# Mutating a minibinder against the ancillary SecYEG translocon subunit

The target is the ancillary SecYEG translocon subunit from Gammaproteobacteria.

Target sequence: MADDDEQLEAIKNWWKENGTSFVVTLVVAVAGIFGYQAWQNQQESSADQASVIYEDLVEAVVNDSPLQALSDDDISTGRFLAGRLQDEYGSTGYARLGTLLLAKLSVEAGDLAGAEKELRWILDNGVDASLEPIVRLRLARVLLAQDETDAAYDVVTVLSEESAFASSIAEVRGDIALAQGDERGAYDAYLRATEALPENSPSPLLEMKRDNLSPADVSVASEDS

Starting binder sequence: MSLLEKLRKAADDDGDDDGIILFHKLAVFPGDDPREMLAFIKENYPDVYDKYSKIINEYYRSQ

The two are predicted to dock like this:
């Protein structure tokens, strides 16, 4: 009986001394939980909205007919929708995917400077690890097409040929070596790219680039020219 | 029909919602050379690559 009364009195005294701090701490913790949940719900809603714009972008610029070039209107629509993704949903993965598609369209339209700008935007805005090899490979090819060979070399330096991208990485490194005038290095890189091809996955253009640099062919071509 | 279109159809026919979502994102890859698309799937979604490996192998056999 006295022990129960002492315990109750101790609880009352603790509350008198600590009740305000306890309640304030609890309120702050609950507000923090709701703040985190609200932030997370906004991110999910943003990604859902961005996915709709991305699908509209795909519908506008990805034709089922490979014989028809995109019109200037289709390209303008694609540029507008990708711009919306960048400006309104720039933190989403769909903004990065839409930008990658715009870079592809820019290359197809002959706008290499525009393609470079878009690919650099992806790298500057937190490229996903899953997309980074693709973005860097495309950027290197765009830089090579502009004769920016040193920049292309720098962009792919970080990539590892110990991945499923080994063949593509080795091929681009061969293209860079060739642009640097290193024909032996280019041949060796194209050979690595060939050896890294998945089984039953022929690449005629790669084989042509490698065969054009065969030591016997290079020796004969130099002599006859 | 491109390999991506074949993969989308297979995922839709099987009711593979995760595959449907993934393959819609892959429109960024060129349709006439799937090499980089397949590298992306193999590197980042190996279970998906294995699930659809028969379709992938049949595509290359027909080339």
């Amino acid at each position: 009986m006295a022990d129960d009364d002492e315990q109750l009195e101790a609880i009352k005294n603790w509350w008198k001394e600590n009740g305000t701090s306890f309640v304030v701490t609890l309120v702050v913790a609950v507000a923090g939980i709701f703040g985190y949940q609200a932030w997370q719900n906004q991110q999910e809603s943003s990604a859902d909205q961005a996915s709709v714009i991305y699908e509209d972008l795909v519908e506008a610029v990805v034709n089922d007919s490979p014989l028809q070039a995109l019109s200037d209107d289709d390209i303008s629509t694609g540029r507008f929708l990708a711009g919306r993704l960048q400006d309104e949903y720039g933190s989403t993965g769909y903004a990065r995917l839409g930008t990658l598609l715009l870079a592809k369209l820019s290359v197809e339209a002959g706008d290499l400077a525009g393609a470079e700008k878009e690919l650099r935007w992806i790298l500057d805005n937190g490229v996903d690890a899953s997309l980074e090899p693709i973005v860097r490979l495309r950027l290197a090819r765009v830089l090579l097409a502009q004769d920016e060979t040193d920049a292309a070399y720098d962009v792919v330096t970080v990539l590892s040929e110990e991945s499923a991208f080994a063949s593509s990485i080795a091929e681009v490194r061969g293209d860079i070596a060739l642009a640097q005038g290193d024909e032996r290095g280019a041949y060796d890189a194209y050979l690595r790219a060939t050896e890294a091809l998945p089984e039953n996955s022929p690449s005629p253009l790669l084989e042509m680039k490698r065969d054009n640099l065969s030591p016997a062919d290079v020796s004969v071509a130099s002599e006859d020219s | 029909m491109s390999l991506l279109e074949k993969l989308r159809k297979a995922a839709d026919d099987d009711g593979d919602d995760d595959g449907i979502i993934l393959f819609h994102k892959l429109a960024v890859f060129p349709g006439d050379d799937p090499r980089e698309m397949l590298a992306f799937i193999k590197e980042n979604y190996p279970d998906v690559y294995d699930k659809y490996s028969k379709i992938i192998n049949e595509y290359y056999r027909s080339q």

All structures and binding effects described here come from computation rather than experiment.

## Helix 2 beside target Val58

The first design puts A27S into binder helix 2 and is expected to make little difference. Ala27 rests against target Val58, and serine keeps that contact while also reaching target Tyr54. Nearby, binder Lys25 loses its backbone hydrogen bond to Tyr54 and its contact with target Tyr94. A small polar side chain seems tolerable here, but the starting sequence remains the incumbent.

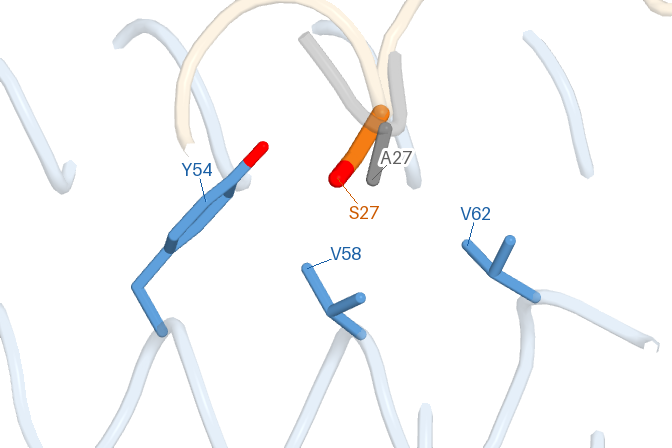
A27S beside target Tyr54, Val58 and Val62, with the old side chain in gray, the new one in orange and target residues in blue. Throughout, dashed lines are the polar contacts of just the one model drawn; some don't hold up in repeat predictions, and the text doesn't count them.

## Helices 3 and 4

E36Y, in helix 3, is expected to hurt binding badly. Glu36 forms a salt bridge with target Arg141 and touches Ser168. Tyrosine still hydrogen-bonds to the arginine and lies against target Leu137 and Ser168, but it is uncharged. A neutral hydrogen bond is probably a poor substitute for the ion pair.

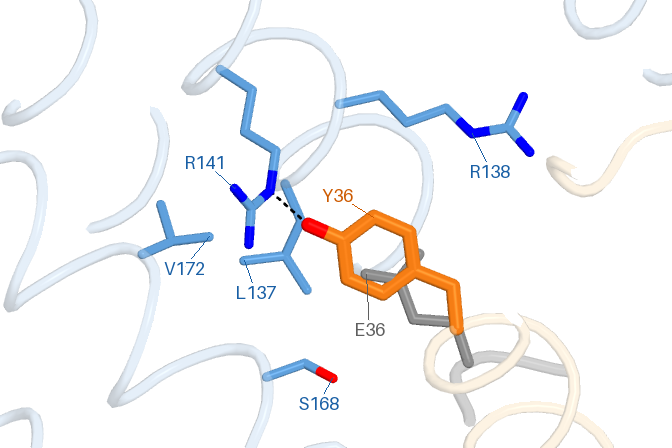
E36Y among target Leu137, Arg138, Arg141 and Ser168.

Pairing K42A in helix 3 with Y60K in helix 4 is expected to help, and this design becomes the incumbent. Lys42 leans on target Ala164, which alanine only grazes. Tyr60 lies along target Asn200 and Ser201, whereas lysine donates a hydrogen bond to the backbone of Glu199 in the same loop. Because the mutations arrive together, neither can be given the credit.

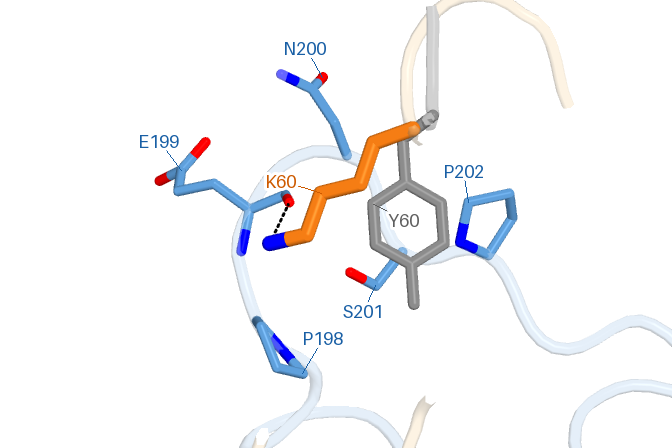
Y60K next to the target stretch from Pro198 to Pro202.

## The hydrophobic residues of helix 2

F23Y is expected to help as well, and it is carried forward. Phe23 has no lasting contact with the target, and tyrosine merely brushes target Val58, so the local contacts explain little. Elsewhere, binder Leu4 meets target Val62, binder Arg8 forms a salt bridge with target Glu55, and the backbone hydrogen bond to target Tyr54 passes from binder Lys25 to His24. The hydroxyl may act indirectly, by adjusting how helices 1 and 2 sit.

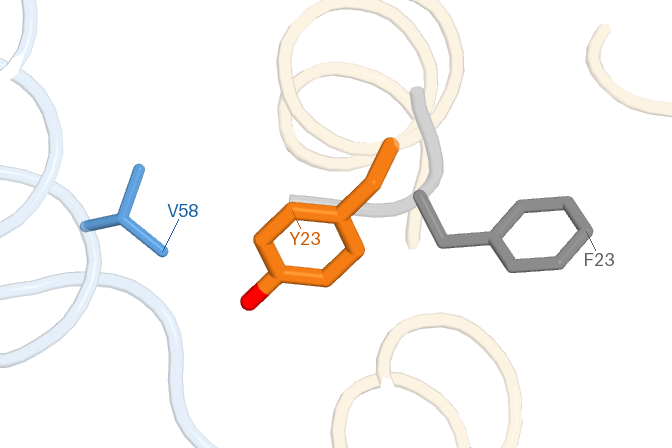
F23Y near target Val58.

The next design combines V28L with E43D in helix 3, and is expected to hurt severely. Like valine, Leu28 nestles among target Leu97, Leu100 and Leu101 and keeps a backbone hydrogen bond to target Arg138. The shorter Asp43 loses the hydrogen bond that Glu43 makes to the backbone of target Ala164. Binder Arg8 and His24 also let go of target Glu55 and Tyr94, respectively. Leucine may be too bulky for its niche, though this design cannot separate the two mutations.

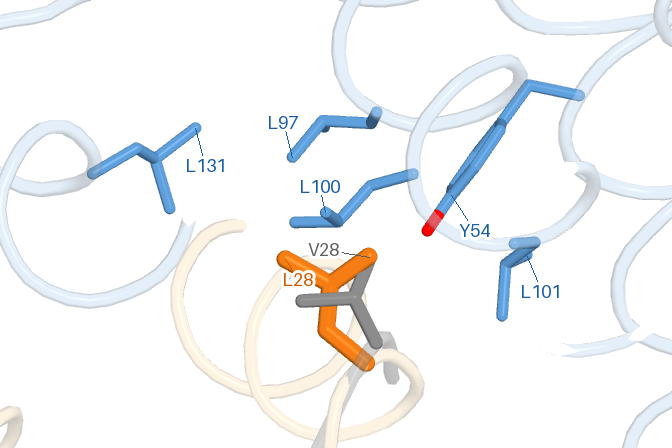
V28L with target Leu97, Leu100, Leu101 and Leu131.

On its own, F29S is expected to hurt a great deal. The ring of Phe29 covers target Ile134, while serine gives up that contact and only skims target Arg138. Binder Phe40 now reaches Ile134, evidently without compensating, and the links from binder Arg8 to target Glu55 and binder His24 to target Tyr94 disappear again. The likely problem is that a small polar group cannot bury this hydrophobic surface.

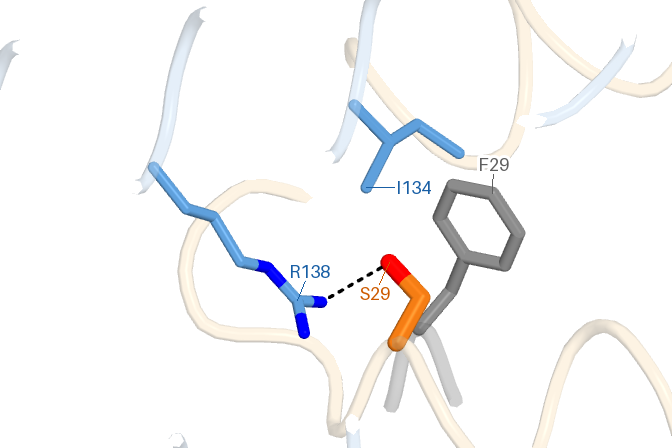
F29S beside target Ile134 and Arg138.

## The charged residues of helix 3

Together, F29Q and R35E are expected to hurt greatly. In the incumbent, Phe29 contacts target Ile134, while Arg35 pairs with target Glu171, hydrogen-bonds to Ser167 and Ser168, and lies against Leu197. The mutant cannot be placed reliably on the target, so it offers no new contacts to interpret. An acid facing Glu171 and a polar amide facing Ile134 are both plausible liabilities.

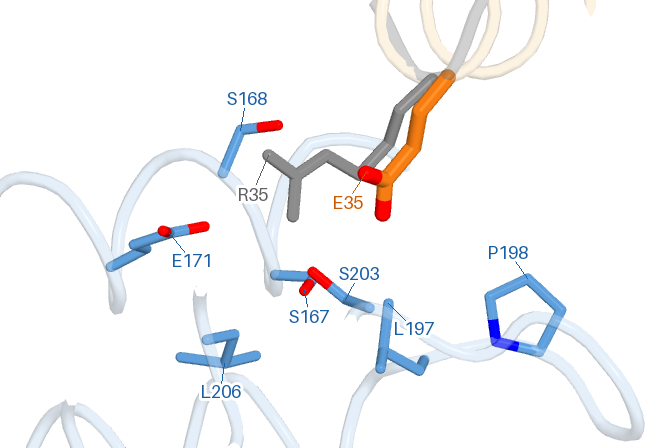
R35E with target Ser167, Ser168, Glu171 and Leu197.

E36A alone is also expected to hurt heavily. The incumbent's Glu36 touches target Ile134 and Ser168 and bridges to Arg141, and alanine has neither the reach nor the charge for that bridge. Again no trustworthy binding arrangement emerges, which suggests that this one side chain helps anchor the whole binder.

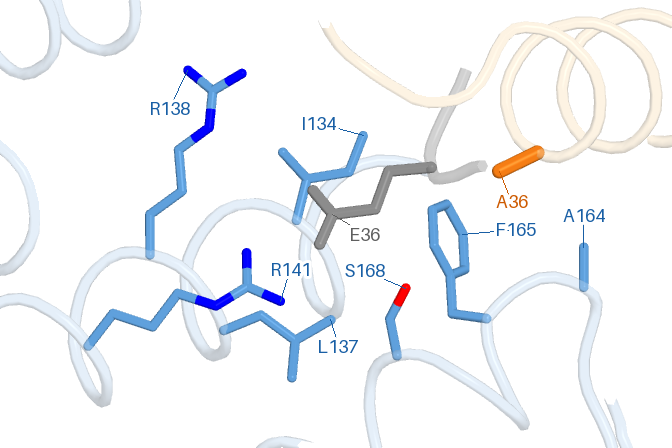
E36A amid target Ile134, Arg141, Phe165 and Ser168.

A design carrying E36H and E43P is expected to hurt sharply. Its position on the target is too uncertain to read, leaving only chemistry to reason from. Histidine cannot offer target Arg141 a negative charge. Proline cannot reproduce the hydrogen bond from Glu43 to the backbone of target Ala164, and it may distort helix 3 too.

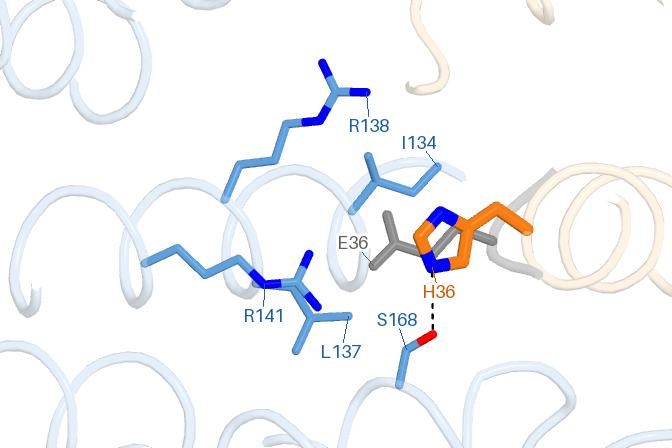
E36H near target Leu137, Arg138, Arg141 and Ser168.

## The loop after helix 2, and helix 4

P30I, in the loop between helices 2 and 3, is expected to help and joins the incumbent. Isoleucine preserves proline's contact with target Val62 and its backbone hydrogen bond to target Lys104, and extends to target Asp64. Binder Asp32 gains salt bridges with target Lys104 and Arg138, and binder Leu4 picks up target Val58, although binder Arg35 drops its hydrogen bond to target Ser168. Removing the proline ring may free the loop to bring Asp32 up to those basic residues, while the branched side chain supplies extra packing.

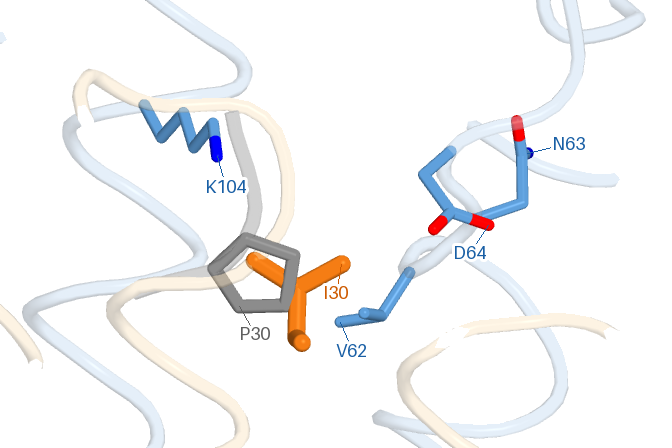
P30I alongside target Val62, Asn63, Asp64 and Lys104.

K60Y restores the original tyrosine in helix 4 and is expected to neither help nor hurt. In this background neither side chain holds a stable contact with the target, so the earlier lysine hydrogen bond looks dispensable. The incumbent keeps Lys60.

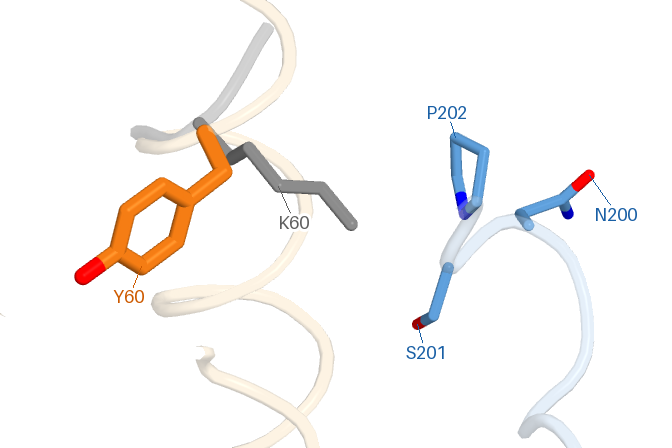
K60Y with target Asn200, Ser201 and Pro202.

## Around target Ile134 and Arg141

Introducing E36W with E43Q is expected to hurt considerably. Tryptophan spreads over target Ile134, Leu137, Arg138 and Arg141 and retains a hydrogen bond to Ser168, but the salt bridge is gone. Gln43 still bonds to the backbone of target Ala164, while binder Tyr59 loses its hydrogen bond to target Asp64. Given the single mutations at position 36, the missing charge there is the likelier cause, and broader packing does not appear to repay it.

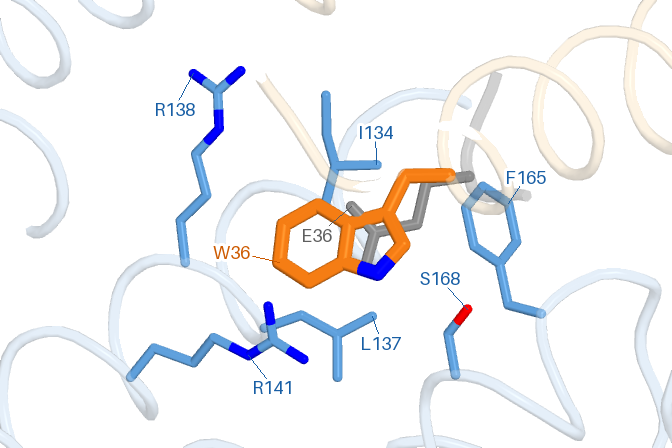
E36W among target Ile134, Leu137, Arg138, Arg141 and Ser168.

E36S is expected to hurt badly too. Serine makes only glancing contact with target Ile134 and Phe165, abandoning glutamate's bonds to target Arg141 and Ser168. The binder shifts, breaking the salt bridges from its Arg8 to target Glu55 and its Asp32 to target Lys104, and bringing its Asp33 close to the like-charged target Glu171. This again fits an anchoring role for Glu36.

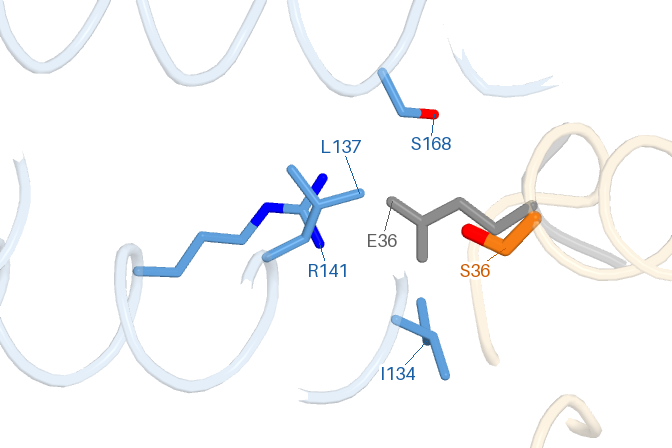
E36S beside target Ile134, Leu137, Arg141 and Ser168.

The combination of F29Y and E43H is expected to hurt markedly. Tyr29 sits on target Ile134 as phenylalanine does, but binder Phe40 loses target Leu131. His43 scarcely reaches target Ala164, giving up glutamate's hydrogen bond to that backbone and its contact with target Ser163. The cost could come from a hydroxyl in a hydrophobic patch, a looser hold on the target loop, or both.

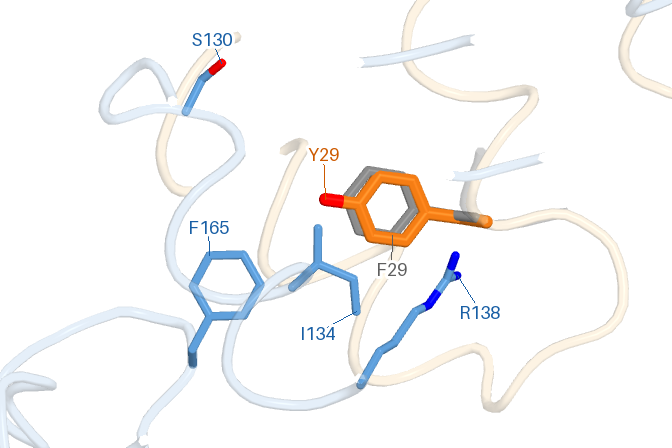
F29Y with target Ser130, Ile134, Arg138 and Phe165.

## The target loop at Ala164

E43D together with Y49M, in helix 4, is expected to hurt severely. Asp43 loses glutamate's contact with target Ser163, but this time keeps the hydrogen bond to the Ala164 backbone. Neither Tyr49 nor Met49 engages the target consistently, so the mutated sites do not explain the outcome. More changes appear in helix 1, where binder Leu3 loses its backbone hydrogen bond to target Asp64, binder Leu4 leaves target Val58 and Val62, and binder Glu5 approaches the negative charge of Asp64.

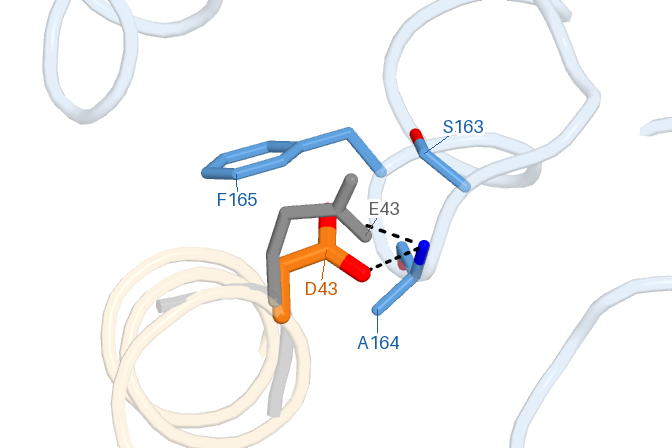
E43D beside target Ser163, Ala164 and Phe165.

E43D by itself is expected to leave binding essentially unchanged, and the incumbent keeps Glu43. Aspartate contacts target Ser163 and Ala164 and maintains the hydrogen bond to the backbone, so the shorter acid can serve. The previous loss therefore points to Y49M, alone or in combination, perhaps through the binder's internal packing. Suspicion also falls on V28L in the earlier pair, although that design came from a different incumbent.

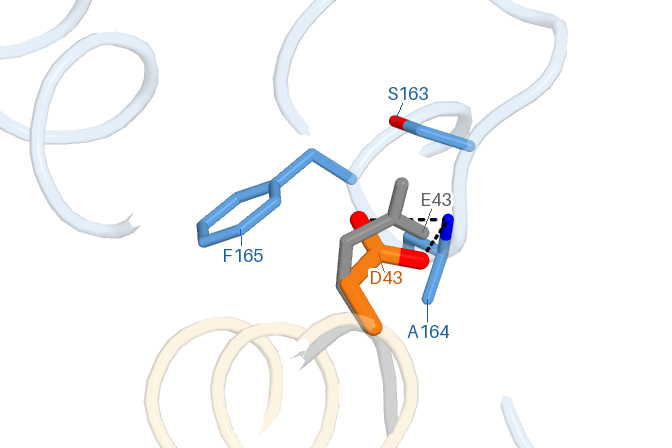
E43D as a single mutation, with target Ser163, Ala164 and Phe165.

## What the target wants from a binder

The best design carries F23Y, P30I, K42A and Y60K. It is predicted to bind far better than the starting sequence, with a confidently modelled interface.

Final binder sequence: MSLLEKLRKAADDDGDDDGIILYHKLAVFIGDDPREMLAFIAENYPDVYDKYSKIINEYKRSQ

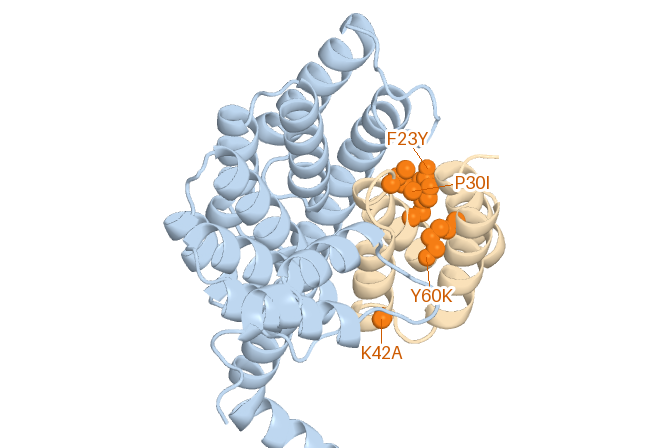
The whole final complex, with the target in pale blue, the binder in pale orange and side chains that differ from the start as orange spheres.

The predictions most clearly favor glutamate at binder position 36, opposite target Arg141. Tyrosine, alanine and serine are each expected to hurt greatly, as are the double mutants containing histidine or tryptophan. Next door, binder Arg35 complements target Glu171, though its charge is reversed only alongside another mutation. At position 43, either acid can reach the backbone of target Ala164.

On helix 2, the predictions favor hydrophobic side chains that fit closely: valine at 28 against target Leu97, Leu100 and Leu101, and phenylalanine at 29 against target Ile134. They also favor tyrosine at 23 and isoleucine at 30, which come with salt bridges elsewhere, from binder Arg8 to target Glu55 and from binder Asp32 to target Lys104 and Arg138. There is some latitude at 27, for alanine or serine, and at 60, for lysine or tyrosine.

The models argue most strongly against removing the charge at 36 or placing a small polar residue at 29. Less directly, they discourage enlarging Val28, reversing the charge of Arg35, putting proline or histidine at 43, and replacing Tyr49 merely because it lies outside the interface.